# Nanobody design review: a DUF4180 domain-containing protein

The starting design is a 125-residue nanobody modelled against a largely helical face of its target, a DUF4180 domain-containing protein from Spirochaetia. All structures and binding outcomes here are computed, not measured.

Target sequence: MRFEIIERQGMSIARVKSHHVLIRDVDTALDLMADAYYQAKTRRLILDADAFDPRFFDLSTRLAGDILQKFVTYSVKLAIVGSFSQVTSKSLRDFIRESNQGTDIFFCNSDDEAVQRLAM

Starting design: QVQLVESGGGLVQAGGSLRLACIASGRTDDLLLMAWFRQAPGKEREFVAAITRSGRRTYYGESVKGRFTISRDNAKNTVYLQMNRLKPEDTAVYFCAAPDLPDDEDYDSGGYEFWGQGTQVTVSS

A model of the two together, with the target as the first chain:
């Protein structure tokens, strides 16, 4: 796992790079948030959708709700980069739309979009 | 809320070892980190070590890295600090701490709302 630091509009953003799933449950999400703070000195993260256990995107597991609540609780802003325009599940599309109307958790189709949303 | 109680402090000769414990109670399920800080007389509080809820991530202050080990036993809601090769400059009151639901962005000195009463560690020559 590696952090690439992006400076934008006076804010430090950590782009997380990994060949493996990083977030499988609440504990692994908390581990990542702590690492970002201690190693990259930021609470603004960009993750690939592939860094999440596939169950995260199955809303019936409640995994997304449980995990994303911790990001909000600890004031960690998160952008998830993936092919979200191709999502066919109506419930997942509605969840993504609702999340993107907020200020903390963003589902983005590109790194450029992710940086723009986190730098606001 | 969260209550933290430290134990295991005492007097030890330089080069010796001590093991501190911090027992957490209350609403502990949501804590991101538990940490140890220390404060010597007339000095600012110093970050010693921190551990995540999973126990898989640990962080150390530079002055203790390689000598101190933080660990946890989630079944007992207890965090430990194993202190080896103790030096007189390790003499301080040691505090266990945990963050609240924070606005604060600095886990090294701020952003901790819950603190124990402290346990004295004294290292003699």
């Amino acid at each position: 796992m590696r952090f690439e630091i992006i400076e934008r509009q006076g804010m430090s953003i950590a782009r997380v790079k990994s060949h493996h799933v990083l977030i499988r449950d609440v504990d692994t999400a908390l581990d990542l948030m702590a690492d970002a703070y201690y190693q990259a000195k930021t609470r603004r993260l960009i993750l690939d959708a592939d860094a999440f256990d596939p169950r995260f995107f199955d809303l019936s597991t409640r995994l997304a709700g449980d995990i994303l609540q911790k990001f909000v609780t600890y004031s960690v802003k998160l952008a998830i980069v993936g092919s979200f325009s191709q999502v066919t599940s109506k419930s997942l599309r509605d969840f993504i739309r609702e999340s993107n109307q907020g200020t903390d958790i963003f589902f983005c189709n590109s790194d450029d979009e992710a940086v723009q949303r986190l730098a606001m | 809320q969260v209550q933290l109680v430290e134990s295991g402090g005492g007097l030890v000769q330089a080069g010796g070892s001590l093991r501190l414990a911090c027992i957490a109670s209350g609403r502990t399920d949501d804590l991101l980190l538990m940490a140890w800080f220390r404060q010597a007389p007339g000095k600012e509080r110093e970050f010693v070590a921190a551990i995540t809820r999973s126990g898989r991530r640990t962080y150390y202050g530079e002055s203790v890295k390689g000598r101190f080990t933080i660990s946890r036993d989630n079944a007992k809601n207890t965090v430990y600090l194993q202190m080896n090769r103790l030096k007189p400059e390790d003499t301080a009151v040691y505090f266990c701490a945990a963050p609240d639901l924070p606005d604060d962005e600095d886990y090294d000195s701020g952003g901790y709302e819950f603190w124990g009463q402290g346990t004295q560690v004294t290292v003699s020559s």

Numbering is sequential along each chain and follows no antibody scheme. CDR2 covers an acidic stretch, where binder Arg53, Arg56 and Arg57 form salt bridges with target Asp27, Asp31 and Asp35, respectively. Binder Leu33, Phe47, Ala50 and Tyr59 surround target Tyr38. In CDR1, Leu32 rests against target Leu30 and Tyr74, while CDR3 reaches target Tyr37 and Arg43.

## Round 1: R53N+P99L+E105K

The predicted interaction between the target and the R53N+P99L+E105K variant suffers. Binder Arg53 pairs with target Asp27 and lies against target Leu30, whereas the shorter, neutral asparagine only grazes Asp27. That loss may outweigh new packing of binder Leu99 and Leu33 against target Tyr37. Binder position 105 makes no lasting contact either way.

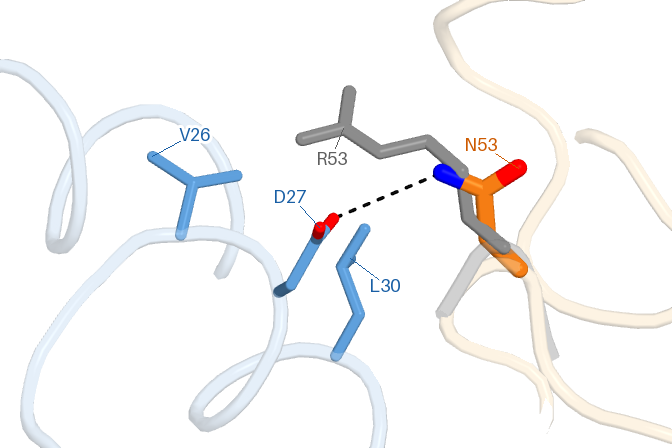
R53N near target Asp27 and Leu30, with the old side chain gray, the new one orange and target residues blue. The close-ups each come from a single predicted structure, whose polar contacts are dashed; the text follows the consensus of the predictions, so the two can differ.

## Round 2: D30T+L33M

D30T+L33M sends predicted binding far below the current lead, still the starting design. Threonine cannot reproduce the salt bridge from binder Asp30 to target Lys70, and flexible methionine replaces the leucine against target Tyr38. The variant cannot be placed reliably, so the cause remains open.

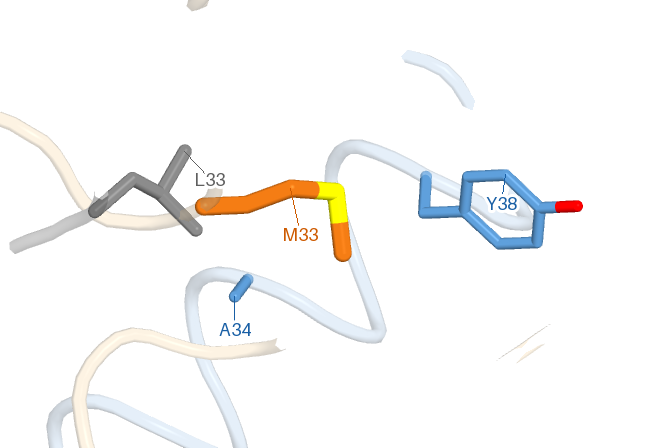
L33M beside target Ala34 and Tyr38.

## Round 3: D30Y+L33M+D108G

For target binding, D30Y+L33M+D108G is predicted to be highly detrimental. A bulky ring replaces the acid paired with target Lys70, methionine again replaces binder Leu33, and glycine removes a side chain that skims target Lys41. No dependable complex emerges to separate these effects.

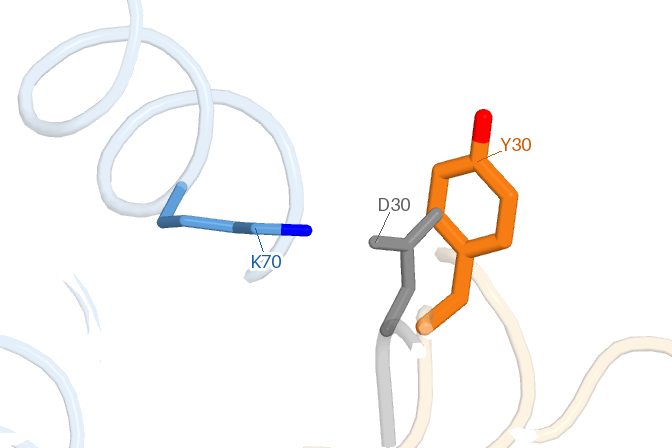
D30Y near target Lys70, with the variant laid onto the earlier design's pose.

## Round 4: Y59M+Y107M+D108W

With Y59M+Y107M+D108W, the modelled complex seems far more loosely bound. In the lead, binder Tyr59 hydrogen-bonds to target Asp35, binder Tyr107 leans on target Tyr37 and Arg43, and binder Asp108 is peripheral. Methionine lacks tyrosine's ring and hydroxyl, a plausible cost, though the new arrangement is unresolved.

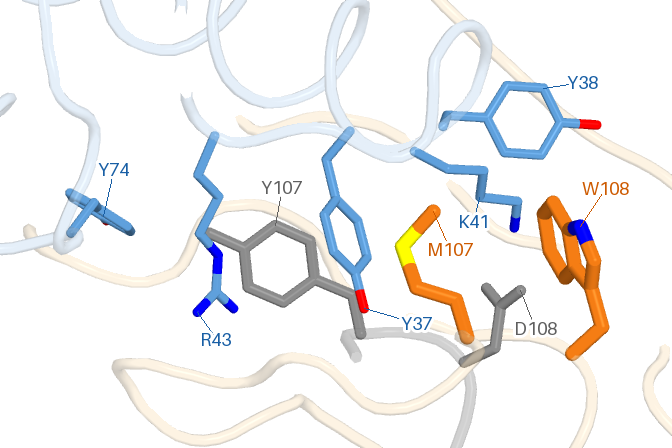
Y107M+D108W with target Tyr37, Tyr38, Lys41 and Arg43.

## Round 5: L31Y+L32G+R57G

The computed interaction suffers badly with L31Y+L32G+R57G, and the variant finds no convincing position. The glycines remove binder Leu32 from target Leu30 and Tyr74, and binder Arg57 from target Asp31 and Asp35. Lost packing, lost charge pairing and looser loops could all contribute. Binder Leu31 only brushes target Tyr74 in the lead.

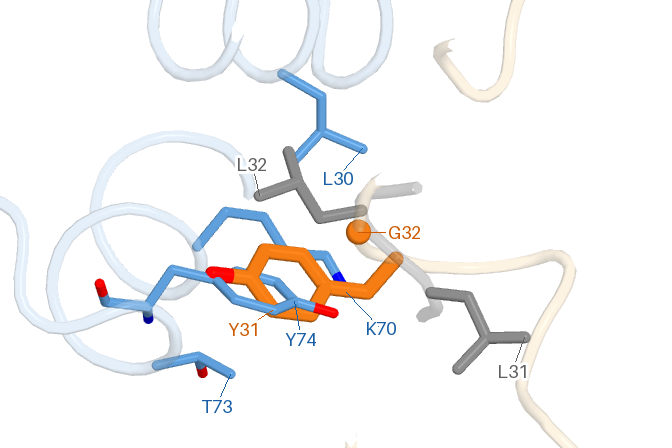
L31Y+L32G laid onto the earlier design's pose, near target Leu30, Lys70, Thr73 and Tyr74.

## Round 6: L33V+D108V

L33V+D108V leaves predicted binding about level with the current lead. The shorter binder Val33 scarcely reaches target Ala34 and Tyr38, binder Val108 makes no stable contact, and binder Tyr107 stops packing against target Arg43. Thinner packing here appears tolerable, but neither mutation is kept.

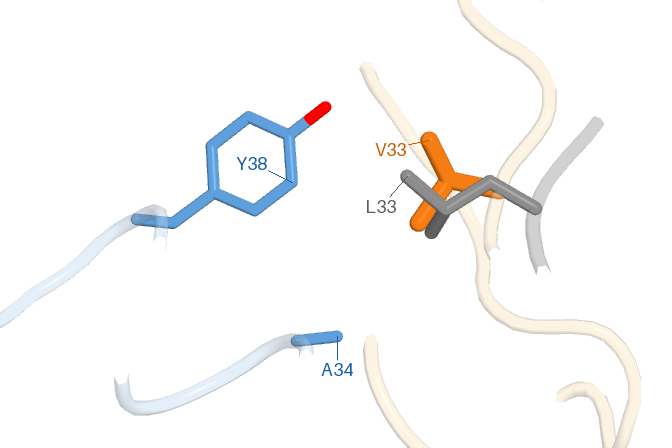
L33V next to target Ala34 and Tyr38.

## Round 7: L31Y+Y59W

As far as predicted binding goes, L31Y+Y59W is strongly detrimental. Tryptophan keeps binder position 59 aromatic but is larger and lacks the hydroxyl suited to target Asp35. Binder Tyr31 adds bulk where leucine skirts target Tyr74. Without a trustworthy structure, either could be responsible.

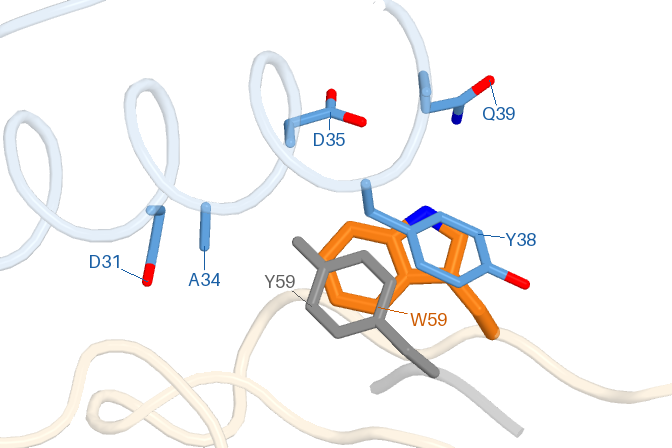
Y59W among target Ala34, Asp35, Tyr38 and Gln39.

## Round 8: R56T+L101V+E105Y

With R56T+L101V+E105Y, the predicted complex seems much more loosely bound. Binder Arg56 pairs with target Asp31 in the lead, while binder Leu101 just reaches target Thr73 and binder Glu105 has no steady partner. The variant's placement is uncertain, and the old contacts do not identify the cause.

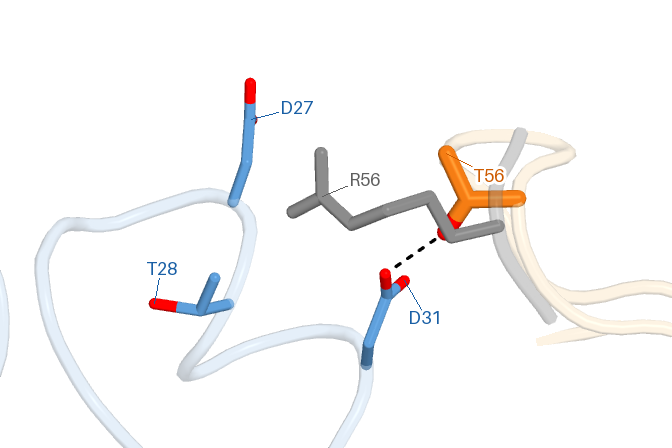
R56T beside target Asp27, Thr28 and Asp31.

## Round 9: T52I+Y107G

The modelled interaction suffers with T52I+Y107G. Binder Ile52 lies against target Asp31 and Ala34 but lacks threonine's hydrogen bond to the acid. Binder Gly107 gives up the packing on target Tyr37 and Arg43. The nanobody shifts, and new backbone hydrogen bonds to target Tyr74 and Tyr37 apparently fail to compensate.

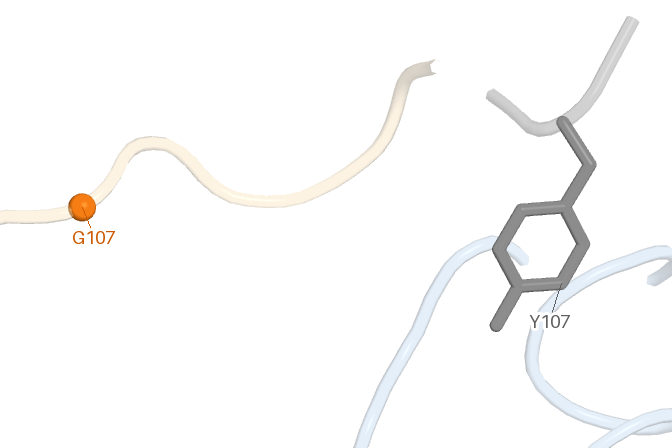
Y107G with the old binder laid onto the new pose and no target residue close enough to draw.

## Round 10: D30T+R53V+Y107E

D30T+R53V+Y107E raises predicted binding, and the variant becomes the current lead. Binder Val53 keeps hydrophobic contact with target Leu30, shedding both arginine's salt bridge to target Asp27 and its like-charge approach to target Lys70. Binder Thr30 gives up the Lys70 salt bridge, and binder Glu107 meets target Met11 instead of Tyr37 and Arg43.

The nanobody resettles, moving its Leu32 from target Leu30 onto target Met33 and Ala34. Better seating and less repulsion may outweigh the lost salt bridges, but no single mutation can take the credit.

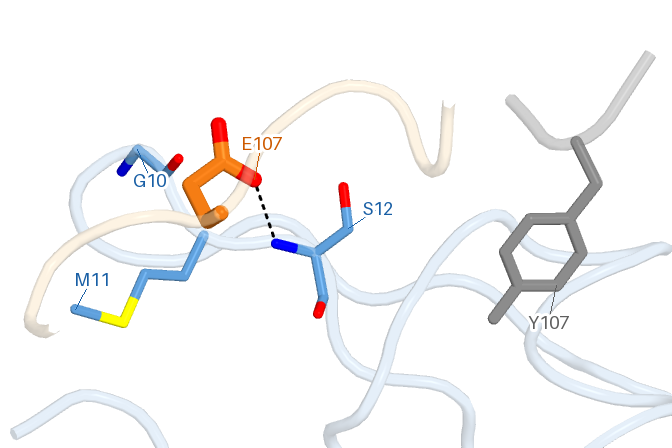
Y107E near target Gly10, Met11 and Ser12, with the old binder laid onto the new pose.

## Round 11: Y59K+D104W

Against the new lead, Y59K+D104W is predicted to be severely detrimental, and no reliable binding mode appears. Binder Tyr59 hydrogen-bonds to target Asp35 and rests on target Tyr38, while binder Asp104 has no steady contact. Lysine could complement the acid but probably substitutes poorly for the ring.

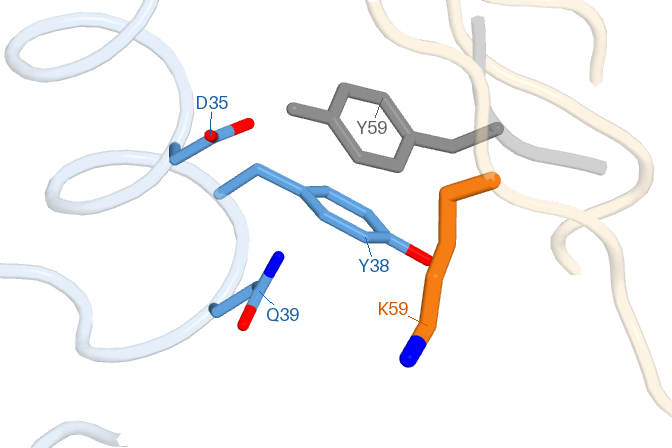
Y59K with target Asp35, Tyr38 and Gln39.

## Round 12: L33I+R56E

With L33I+R56E, the computed complex seems far looser, and its geometry is uncertain. Glutamate replaces the arginine paired with target Asp31, plausibly turning attraction into repulsion. Isoleucine also changes the branching beside target Tyr38, so charge may be only part of the explanation.

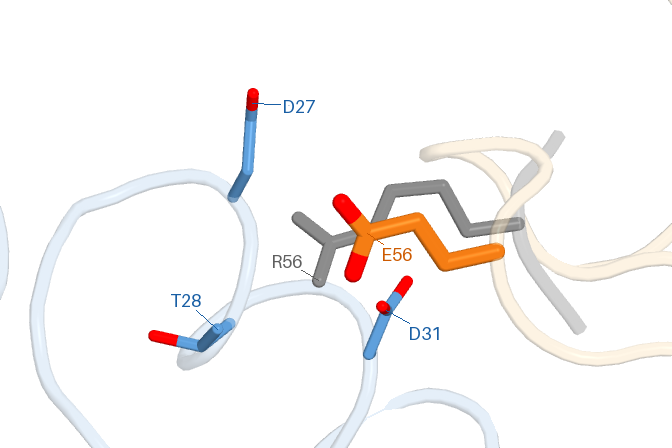
R56E near target Asp27, Thr28 and Asp31.

## Round 13: T30S+Y59M+P99Y

The predicted interaction suffers greatly with T30S+Y59M+P99Y. Binder Thr30 is marginal in the lead, but binder Tyr59 engages target Asp35 and Tyr38, and binder Pro99 sits against target Tyr37. Losing the hydroxyl-bearing ring or proline's rigidity could matter, though no credible pose confirms either.

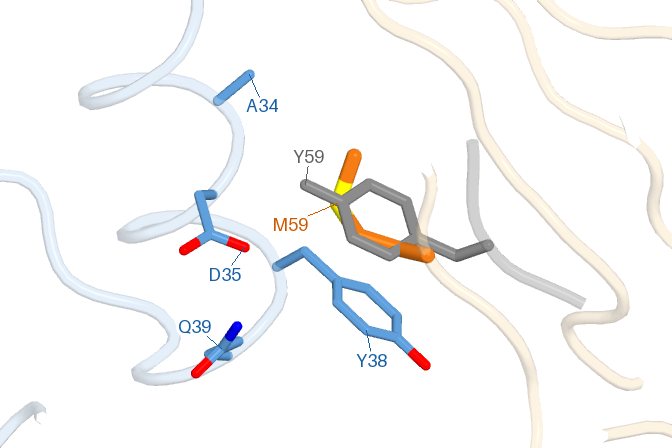
Y59M beside target Ala34, Asp35 and Tyr38.

## Round 14: L33Y+E107I+S109A

L33Y+E107I+S109A takes expected binding sharply down from the current lead. Tyrosine may crowd the space binder Leu33 fills against target Tyr38. The other mutations remove polar groups near target Met11 and Lys41. With the variant's position unsettled, crowding remains a conjecture.

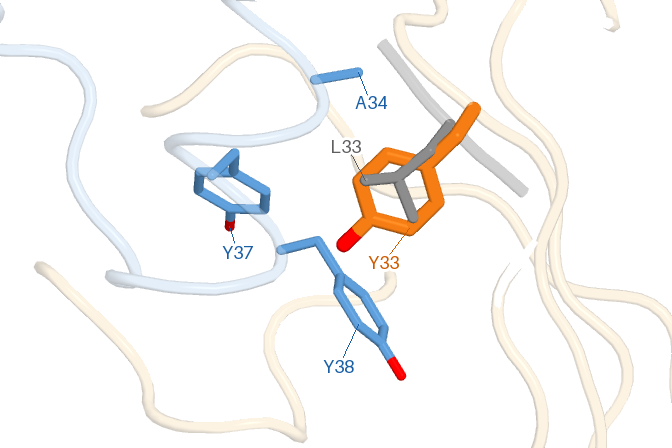
L33Y among target Ala34, Tyr37 and Tyr38.

## Round 15: S54T+D104Q

For predicted binding, S54T+D104Q is beneficial, and both mutations carry forward. Binder Thr54 retains serine's hydrogen bond to target Asp31 and, with its extra methyl group, packs against target Asp27, Leu30 and Asp31. Binder Arg56 gains a salt bridge to target Asp27, while binder Leu101 loses its packing on target Tyr74. Binder position 104 has no stable contact before or after, so threonine offers the more visible explanation, although it is not tested alone.

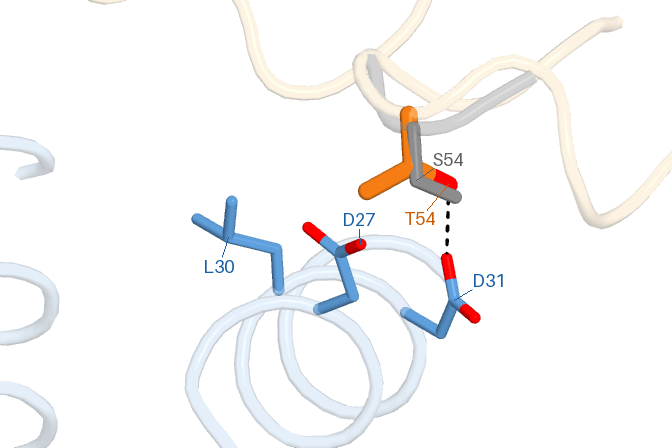
S54T with target Asp27, Leu30 and Asp31.

## Round 16: D29Y+D100L+G111D

With D29Y+D100L+G111D, the modelled complex seems far more loosely bound. Binder Asp111 gains a salt bridge to target Lys41, but binder positions 100 and 111 lose their backbone hydrogen bonds to target Tyr37. Binder Leu100 retains the one to target Arg43, and binder position 29 stays marginal. The fit of the CDR3 backbone may matter more than an added charge pair.

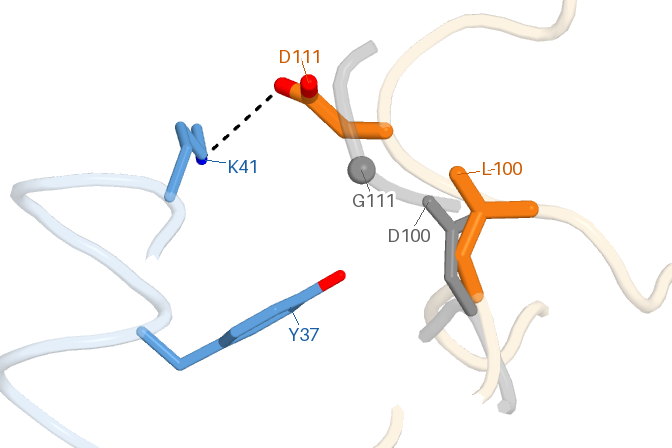
D100L+G111D near target Tyr37 and Lys41.

## Round 17: P99I+D100S

The computed interaction suffers heavily with P99I+D100S. Binder Ile99 still meets target Tyr37, but binder Ser100 loses the backbone hydrogen bonds to target Tyr37 and Arg43. Either mutation could reshape the loop, and a new hydrogen bond from binder Thr52 to target Asp31 appears insufficient to offset this.

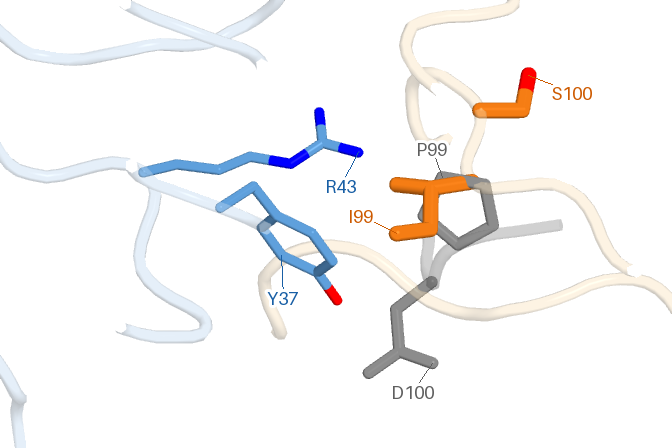
P99I+D100S beside target Tyr37 and Arg43.

## Round 18: T52S+R56I

T52S+R56I lifts predicted binding above the current lead, and both mutations are kept. Binder Ser52 hydrogen-bonds to target Asp31, whereas threonine packs against target Ala34, a contact binder Leu33 now picks up. Binder Ile56 stays against target Asp27 while surrendering the salt bridges to Asp27 and Asp31. A closer local fit may compensate, though the mutations are not separated.

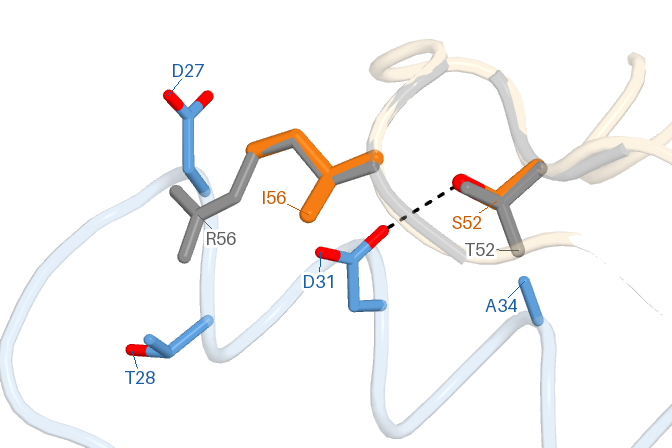
T52S+R56I with target Asp27, Thr28, Asp31 and Ala34.

## The final design

The best design is the round 18 variant, carrying D30T+T52S+R53V+S54T+R56I+D104Q+Y107E. It is predicted to bind far better than the start, with a confidently modelled interface.

Final sequence: QVQLVESGGGLVQAGGSLRLACIASGRTDTLLLMAWFRQAPGKEREFVAAISVTGIRTYYGESVKGRFTISRDNAKNTVYLQMNRLKPEDTAVYFCAAPDLPDQEDEDSGGYEFWGQGTQVTVSS

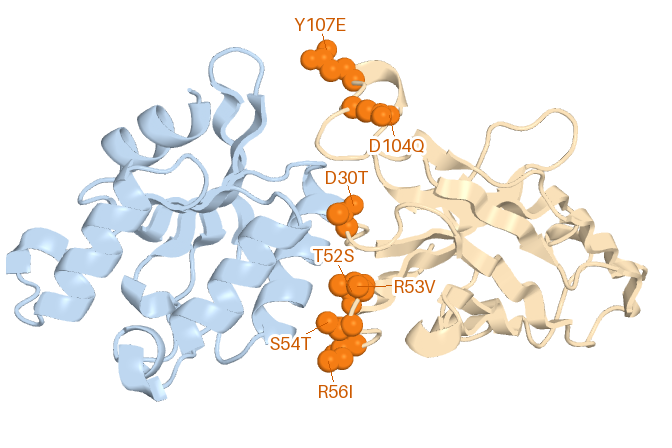
The final complex, with the target pale blue, the binder pale orange and side chains that differ from the start as orange spheres.

## What this target wants

Along target Asp27, Leu30 and Asp31, the predictions favor small hydroxyl side chains at binder positions 52 and 54 and branched hydrophobic ones at 53 and 56. This acidic surface does not appear to need a positive partner for every aspartate, although binder Arg57 keeps its salt bridge to target Asp35.

They also favor retaining binder Tyr59, which spans target Asp35 and Tyr38. Every variant replacing it fares far worse, though always alongside other mutations. Binder Leu33, Phe47 and Ala50 complete the nonpolar packing around target Tyr38, with valine tolerated at 33, and binder Leu32 covers target Met33, Ala34 and Tyr74.

In CDR3, the favored arrangement keeps Pro99, Asp100 and Gly111 against target Tyr37, with Pro102 on target Arg43 and Tyr112 on target Lys41. The predictions argue against disturbing that backbone and, more tentatively, against an acid at binder position 56, a bulky ring at 31 or 33, or glycine at 32 and 57.